Side-chain changes in a minibinder against a bacterial glyoxalase

A phenylalanine on a helix of the target, a bacterial glyoxalase, lay against the middle helix of a 71-residue minibinder. Around it, the site offered a mixture of aromatic, aliphatic and charged side chains, many of them on loops.

Target sequence: MKKIAVILSGCGVFDGAEIHEAVLTLLNIELQGASYQCFAPNIDQHHVINHITGEEMSEKRNVLVESARIARGEIKDLKELNISEFDALALPGGFGAAKNLCDFALKGADCEINEDVANACRAFADAKKPAAYICIAPTIIPQVYAAGTLATIGNDLDTANGVNALGAAHQNCAVNDIIVDESAKVISTPAYMLATNIREAASGIEKAIAQLVKMS

Starting binder sequence: GVEEIIEALKRLYERMKERYPGESLLLYFFFAIEARNAKGRYGLSEEEFERLMELVREIRDRAMEELRRRR

Modelled complex:
Amino acid sequence: MKKIAVILSGCGVFDGAEIHEAVLTLLNIELQGASYQCFAPNIDQHHVINHITGEEMSEKRNVLVESARIARGEIKDLKELNISEFDALALPGGFGAAKNLCDFALKGADCEINEDVANACRAFADAKKPAAYICIAPTIIPQVYAAGTLATIGNDLDTANGVNALGAAHQNCAVNDIIVDESAKVISTPAYMLATNIREAASGIEKAIAQLVKMS
Amino acid sequence: GVEEIIEALKRLYERMKERYPGESLLLYFFFAIEARNAKGRYGLSEEEFERLMELVREIRDRAMEELRRRR
Repeated sequence: MKKIAVILSGCGVFDGAEIHEAVLTLLNIELQGASYQCFAPNIDQHHVINHITGEEMSEKRNVLVESARIARGEIKDLKELNISEFDALALPGGFGAAKNLCDFALKGADCEINEDVANACRAFADAKKPAAYICIAPTIIPQVYAAGTLATIGNDLDTANGVNALGAAHQNCAVNDIIVDESAKVISTPAYMLATNIREAASGIEKAIAQLVKMS
Repeated sequence: GVEEIIEALKRLYERMKERYPGESLLLYFFFAIEARNAKGRYGLSEEEFERLMELVREIRDRAMEELRRRR
């Protein structure tokens, strides 16, 4: 049975992991006959957003604690991730991937990546273990893979320019499709960068996770 | 209708812009997602969705200008 590490970035599209994408990722891992273990960095959440109003709240939250809400409590600190125990990596999107895991949503091509996230993602890349990056999470690919690695965030020109400025080779991709860099063993798919409903987001995620398990 | 959705998003944008000055890139991503969610939720036609995207593109242009100024 293949075992997939899943890095979550909080709980909620605007300030953490996109819940639909995270759940669809976990579901599709099991549908492929694999198992998973969730991880998240033990750090302060960058923003706390009222998802009804879109406005920032004054309270403080922790990314690992919030991610536990998606994982139903079965989650570990990212520092505990030992890649020898896993066959592949998956990162669902959500603005937490671009606010908490790195700050691409704030700085674009001038962004920086969290050290523990970089270490984990690079460990899978160096070990030639496949990884799937979903939605805005592919903005991490150029920060942890060799220059020219193929990646997609869909078809937004300005976001693609940012990904390319960081060093990746962006390719446009439909919501129901994936981009695979065969040599780097990295998969990306647009999900909610293009999706207008959960069914559309699910179509690309299903394909991405099927490919991930196949390549594992 | 689509006019009511556009007005609601414009009001939200003005409030968020006032509360988060200099974070136009983040606002662009937020409103791009909200516009796509609205298309799916309300079953908007391509023409109606394009009207929402006019607002999103204005926000995008502001974000690109802000990024240029930070140099």

That phenylalanine was target F95. The binder's first helix faced the target loop containing G54 and E55, its second ran across F95, and its third reached target D158 and L106. All structures and binding effects described here were computed, and none was tested by experiment. Each variant was made from, and compared with, the best design so far, called the reference. Mutations were always in the binder.

Variant 1 changed Y to N at position 28, on the second helix, where the tyrosine rested against target D156 and hydrogen-bonded to it. The variant was expected to be a much weaker binder than the starting design. It could not be placed reliably on the target, so its contacts were unknown. Asparagine can also donate a hydrogen bond, but it probably lacked the reach and surface of the ring.

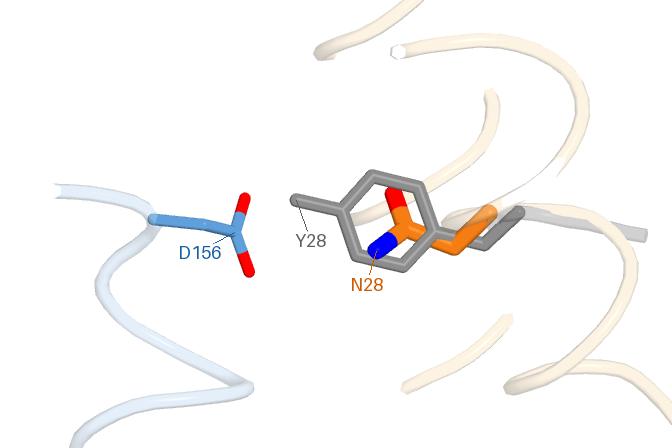
Y to N at position 28 beside target D156, with the old side chain in gray, the new one in orange and the target in blue. Throughout, dashed lines are the polar contacts of just the one model drawn; the description keeps to bonds found in a majority of the models.

Variant 2 changed F to Q at position 29, whose ring lay against target F95 and A105. It underperformed badly in silico and gave no dependable bound arrangement. A flexible, polar amide was presumably a poor substitute for a phenyl ring on this nonpolar surface.

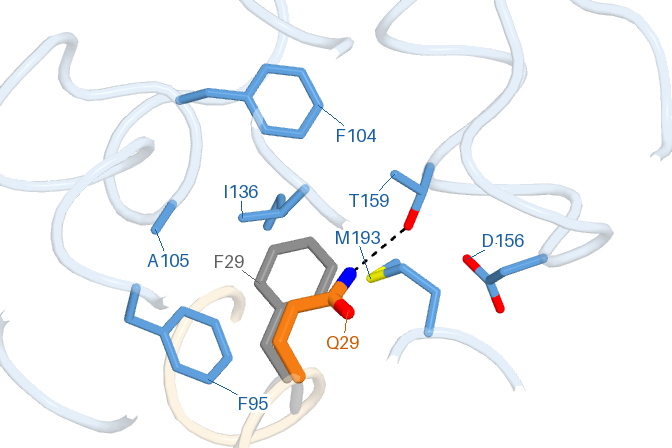
F to Q at position 29, among target residues including F95, F104, A105 and I136.

Variant 3 changed L to E at position 26, early in the second helix, where the leucine touched target K99. Predicted binding was about the same, and the mutation was not kept. The glutamate formed a salt bridge with K99 and hydrogen bonds to target H47 and, backbone to backbone, A105, while binder L67 met target K107. The new polar contacts may only have repaid the cost of taking a charge partly out of water.

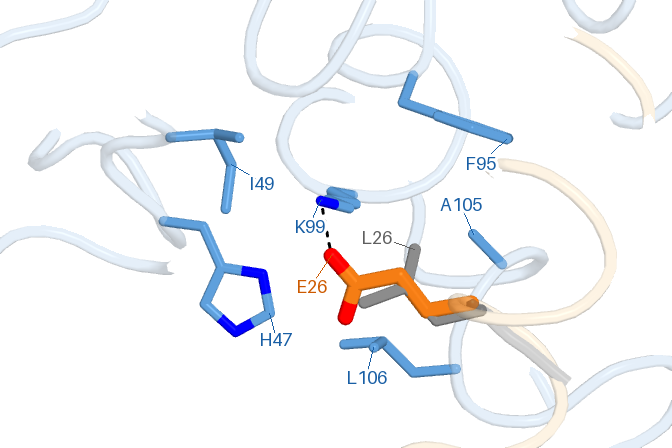
L to E at position 26, with target H47, K99, A105 and L106 among its neighbors.

Variant 4 changed R to E at position 15, on the first helix, where the arginine formed a salt bridge with target E55. Far weaker binding was expected, and the modeled complex was too uncertain to interpret. The likely cause was that an attraction to E55 had become a repulsion.

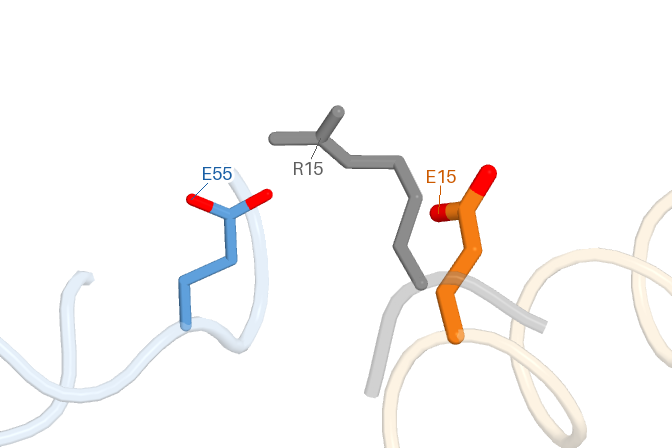
R to E at position 15, next to target E55.

Variant 5 changed E to Y at position 34, a second-helix residue that only grazed target F14. It underperformed the reference in silico. With no trustworthy placement of the binder, the reason remained unclear, although a nearby target ring was evidently not enough to favor tyrosine here.

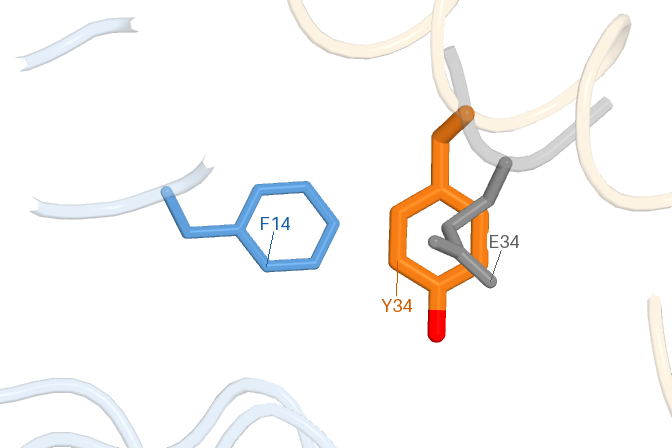
E to Y at position 34, near target F14.

Variant 6 changed I to F at position 33, where the isoleucine on the second helix contacted target F95. This variant was expected to be a much stronger binder and became the reference. The phenylalanine kept F95 and also reached target V13, C135, Y192 and M193, and binder R36 gained a hydrogen bond to the backbone of Y192. The larger ring appeared to fill a hydrophobic pocket that isoleucine had left partly empty.

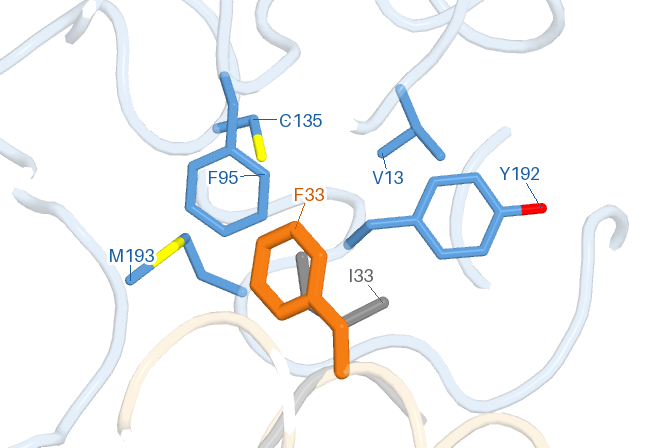
I to F at position 33, with target V13, F95, C135, Y192 and M193.

Variant 7 changed M to N at position 16, on the first helix, where the methionine of the new reference brushed target G54. The result was a large loss in predicted binding. Asparagine made only marginal contact with target G54 and E55, so the interface offered little explanation. Methionine may have supported the binder's own fold, as asparagine is more polar and less suited to a helix.

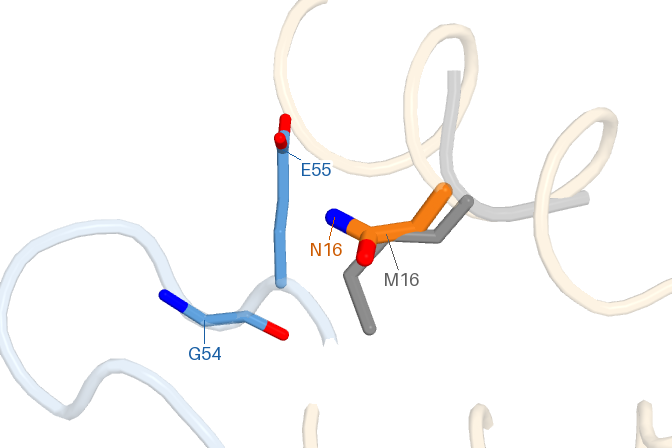
M to N at position 16, near target G54 and E55.

Variant 8 combined two second-helix mutations, L to F at position 25 and R to E at position 36. L25 had rested on target A105, while R36 had hydrogen-bonded to the backbone of target Y192 and M193 and lain along M193, L194 and T196. The pair underperformed by a wide margin in silico, with no credible binding geometry. Glutamate cannot replace arginine as a donor to backbone carbonyls, and phenylalanine might have crowded its site, but the two effects could not be separated.

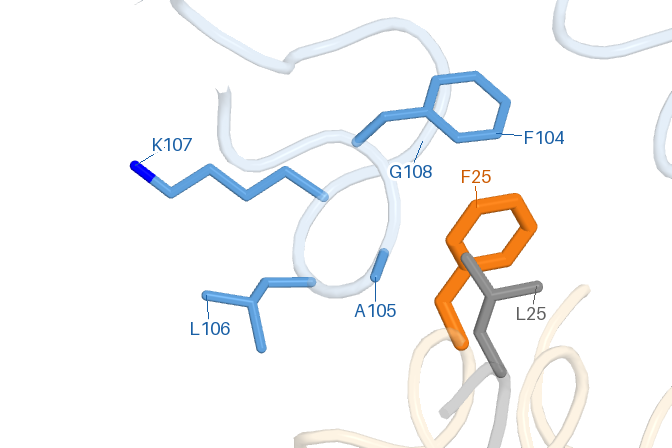
L to F at position 25, alongside target residues F104 to G108.

Variant 9 again changed Y to N at position 28, now with F33 in the binder. The tyrosine still leaned on target D156 and shared a hydrogen bond with it. Once more a much weaker binder was expected, and its position on the target was unresolved. The added packing at position 33 apparently could not make up for the missing tyrosine.

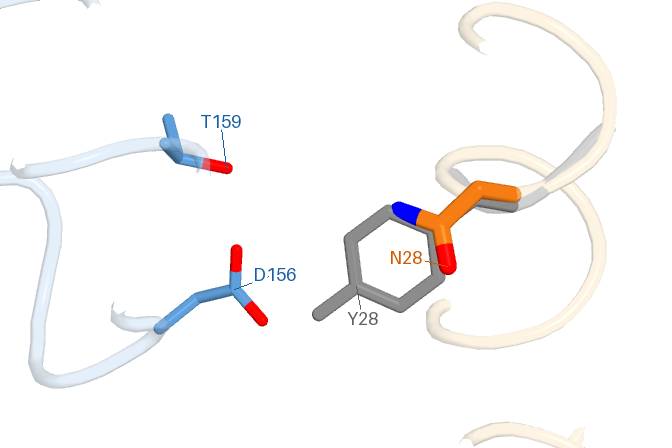
Y to N at position 28, with target D156 and T159.

Variant 10 changed R to E at position 19 and N to Y at position 37. On the first helix, R19 had made a salt bridge with target E55 and a hydrogen bond to the backbone of E56; on the second, N37 had scarcely reached target T196. The variant outperformed the reference in silico, and both mutations were carried forward. Y37 settled against target Y192, while E19 touched E56 and kept the backbone bond but sat close to the negative charges of E55 and E56. The aromatic contact plausibly outweighed that repulsion, though neither mutation was tried alone.

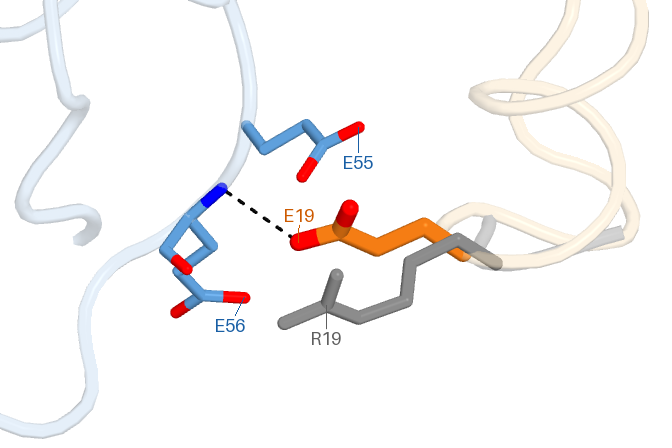
R to E at position 19, beside target E55 and E56.

Variant 11 returned to L to E at position 26. In this reference the leucine touched target K99 and L106, and its backbone bonded to that of A105. The two designs performed about equally in silico, so leucine stayed. Glutamate preserved those contacts and added a salt bridge with K99 and a hydrogen bond to target H47, while binder E19 lost its bond to target E56. As before, the polar gains may have been offset by lost hydration.

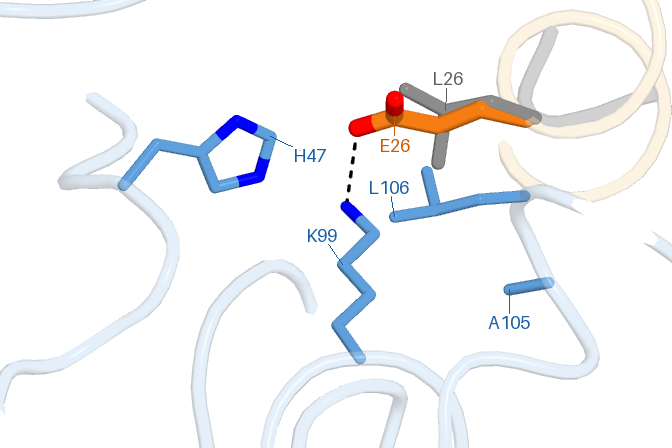
L to E at position 26, with target H47, K99, A105 and L106.

Variant 12 changed L to F at position 12, on the first helix, where the leucine just reached target T53. Expected binding was essentially unchanged, and the reference stood. The ring made fuller contact with T53, and binder R15 bonded to that residue's backbone. However, binder L26 lost its backbone bond to target A105 and binder E34 came off target F14, so gains and losses perhaps canceled.

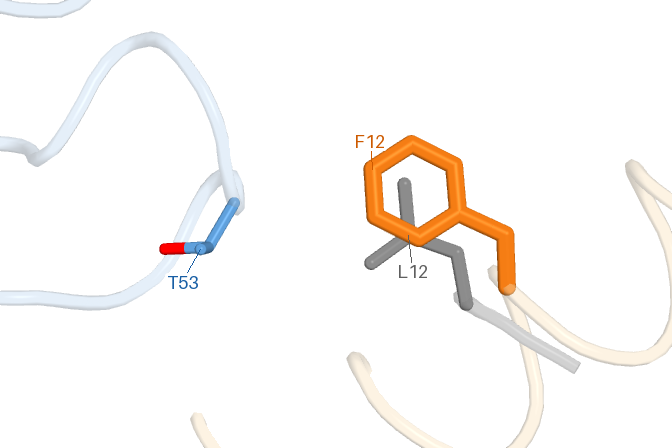
L to F at position 12, next to target T53.

Variant 13 changed L to K at position 25, where the leucine sat against target A105 and K107. It was expected to be a far weaker binder. The lysine only skimmed target G108 and D158. Binder F29 lost contact with target F104, F30 with target G54, and L26 with the backbone of target A105, although L26 gained target F95 and binder G40 a backbone bond to target T196. Leucine probably helped seat the second helix in a way that a charged side chain could not.

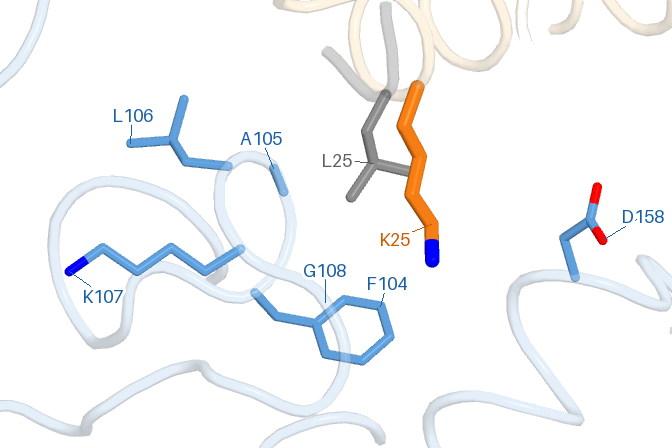
L to K at position 25, with target residues F104 to G108 and D158.

Variant 14 changed R to Y at position 60, on the third helix, where the arginine lay against target D158 in a salt bridge. Weaker binding was predicted. Tyrosine still touched D158, and binder L67 picked up target K107, but the charge pair was gone. This suggested that the aspartate preferred a positive partner to a neutral ring.

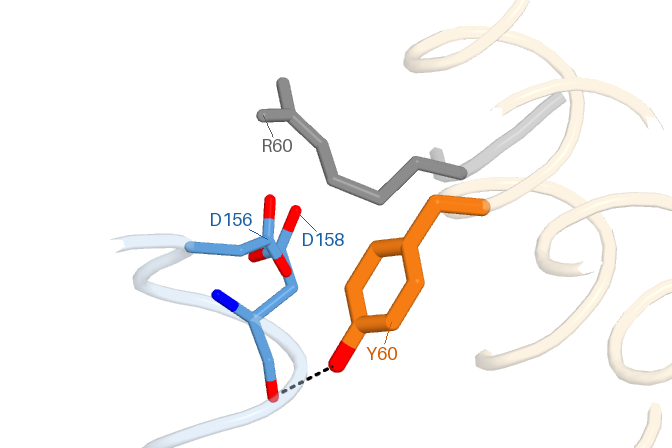
R to Y at position 60, near target D156 and D158.

Variant 15 changed M to D at position 64, one turn farther along, where the methionine also contacted target D158. It ran about level with the reference in silico and was set aside. The new aspartate lay near the like charge of D158, and binder R60 lost its salt bridge. The contacts did not explain why this cost so little.

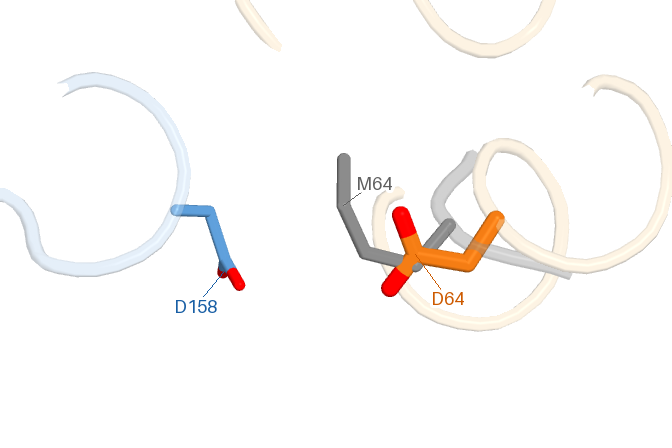
M to D at position 64, beside target D158.

Variant 16 changed L to V at position 26 and E to I at position 34. L26 had touched target K99 and L106 and bonded to the A105 backbone, and E34 had rested on target F14. The variant underperformed heavily in silico. Most of these contacts survived, but V26 no longer reached K99, and binder R36 lost its bond to target Y192. Two beta-branched residues may have strained the second helix, though neither could be singled out.

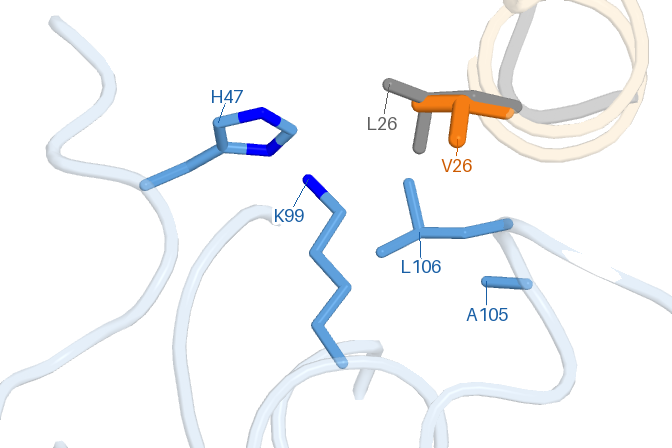
L to V at position 26, with target H47, K99, A105 and L106.

Variant 17 changed E to Y at position 23, in the loop before the second helix, and L to A at position 67, on the third. The old residues had made only glancing contact with target L106 and K107, respectively. A much weaker binder was expected, and no reliable complex emerged. Such light contacts could not account for the loss; either mutation might have disturbed the binder's own structure.

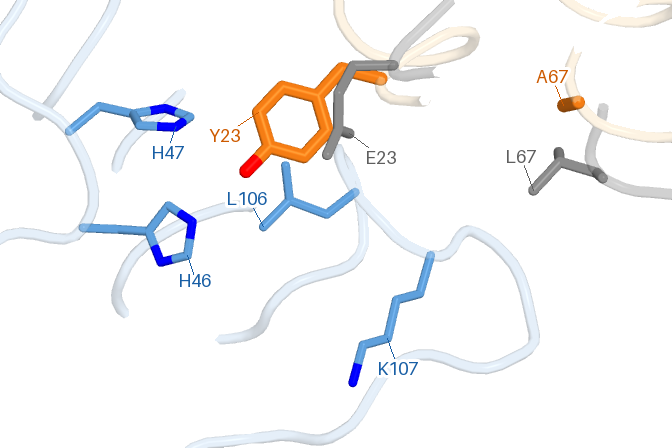
E to Y at position 23 and L to A at position 67, with target H46, H47, L106 and K107.

Variant 18 changed M to R at position 64, replacing the methionine that lay against target D158. It outperformed the reference in silico and was kept. R64 formed a salt bridge with D158, while binder R60 gave up its own and binder L26 lost its backbone bond to target A105. The bridge had moved from one arginine to another, so the gain may have come from better geometry or from more positive charge near the aspartate.

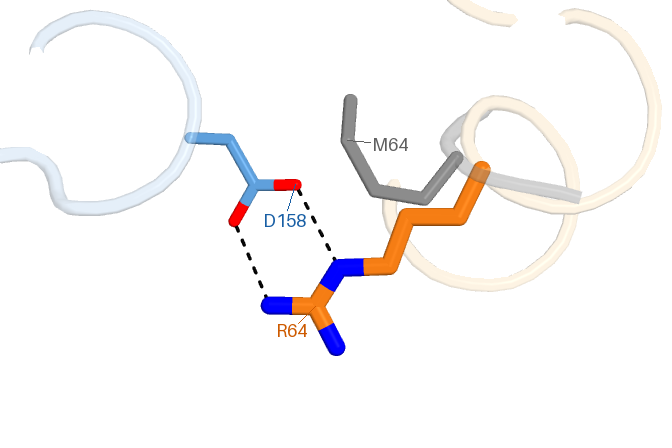
M to R at position 64, beside target D158.

Variant 18 was the best design overall and was expected to be a much stronger binder than the start. It carried I to F at position 33, R to E at position 19, N to Y at position 37 and M to R at position 64.

Final binder sequence: GVEEIIEALKRLYERMKEEYPGESLLLYFFFAFEARYAKGRYGLSEEEFERLMELVREIRDRAREELRRRR

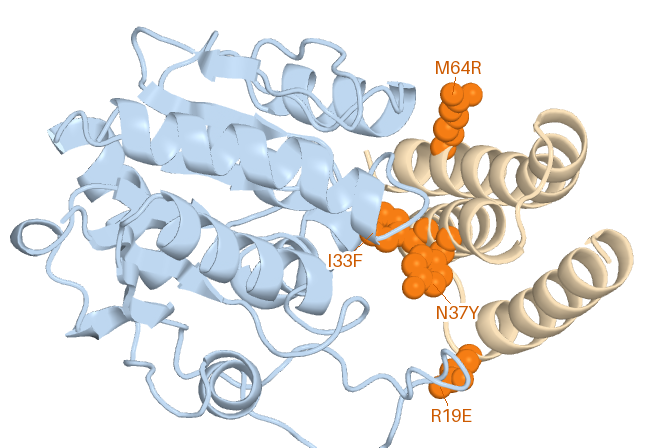
The final complex, with the target in pale blue, the binder in pale orange and the side chains that differ from the start as orange spheres.

The predictions favored a hydrophobic, largely aromatic face on the binder's second helix. Its center was F33, in the pocket formed by target V13, F95, C135, Y192 and M193, together with F29 against target F95, F104, A105 and I136. Beside these, they favored a leucine at position 25 against target A105 to K107 and a tyrosine at position 28 to reach target D156. R36, bonding to the target backbone, and Y37, on target Y192, completed that face, although their value was examined only in paired mutations.

On the flanking helices, the predictions favored arginine opposite the target's acids, at position 15 for E55 and at positions 60 and 64 for D158. Charge matching was an imperfect guide, since the best design held E19 close to target E55. Glutamate at position 26 and phenylalanine at position 12 were tolerated without benefit. The models argued against polar or charged replacements for L25, Y28 and F29, charge reversal at position 15, and tyrosine at position 34 or 60. They also favored leaving M16 in place, despite its slight contact with the target.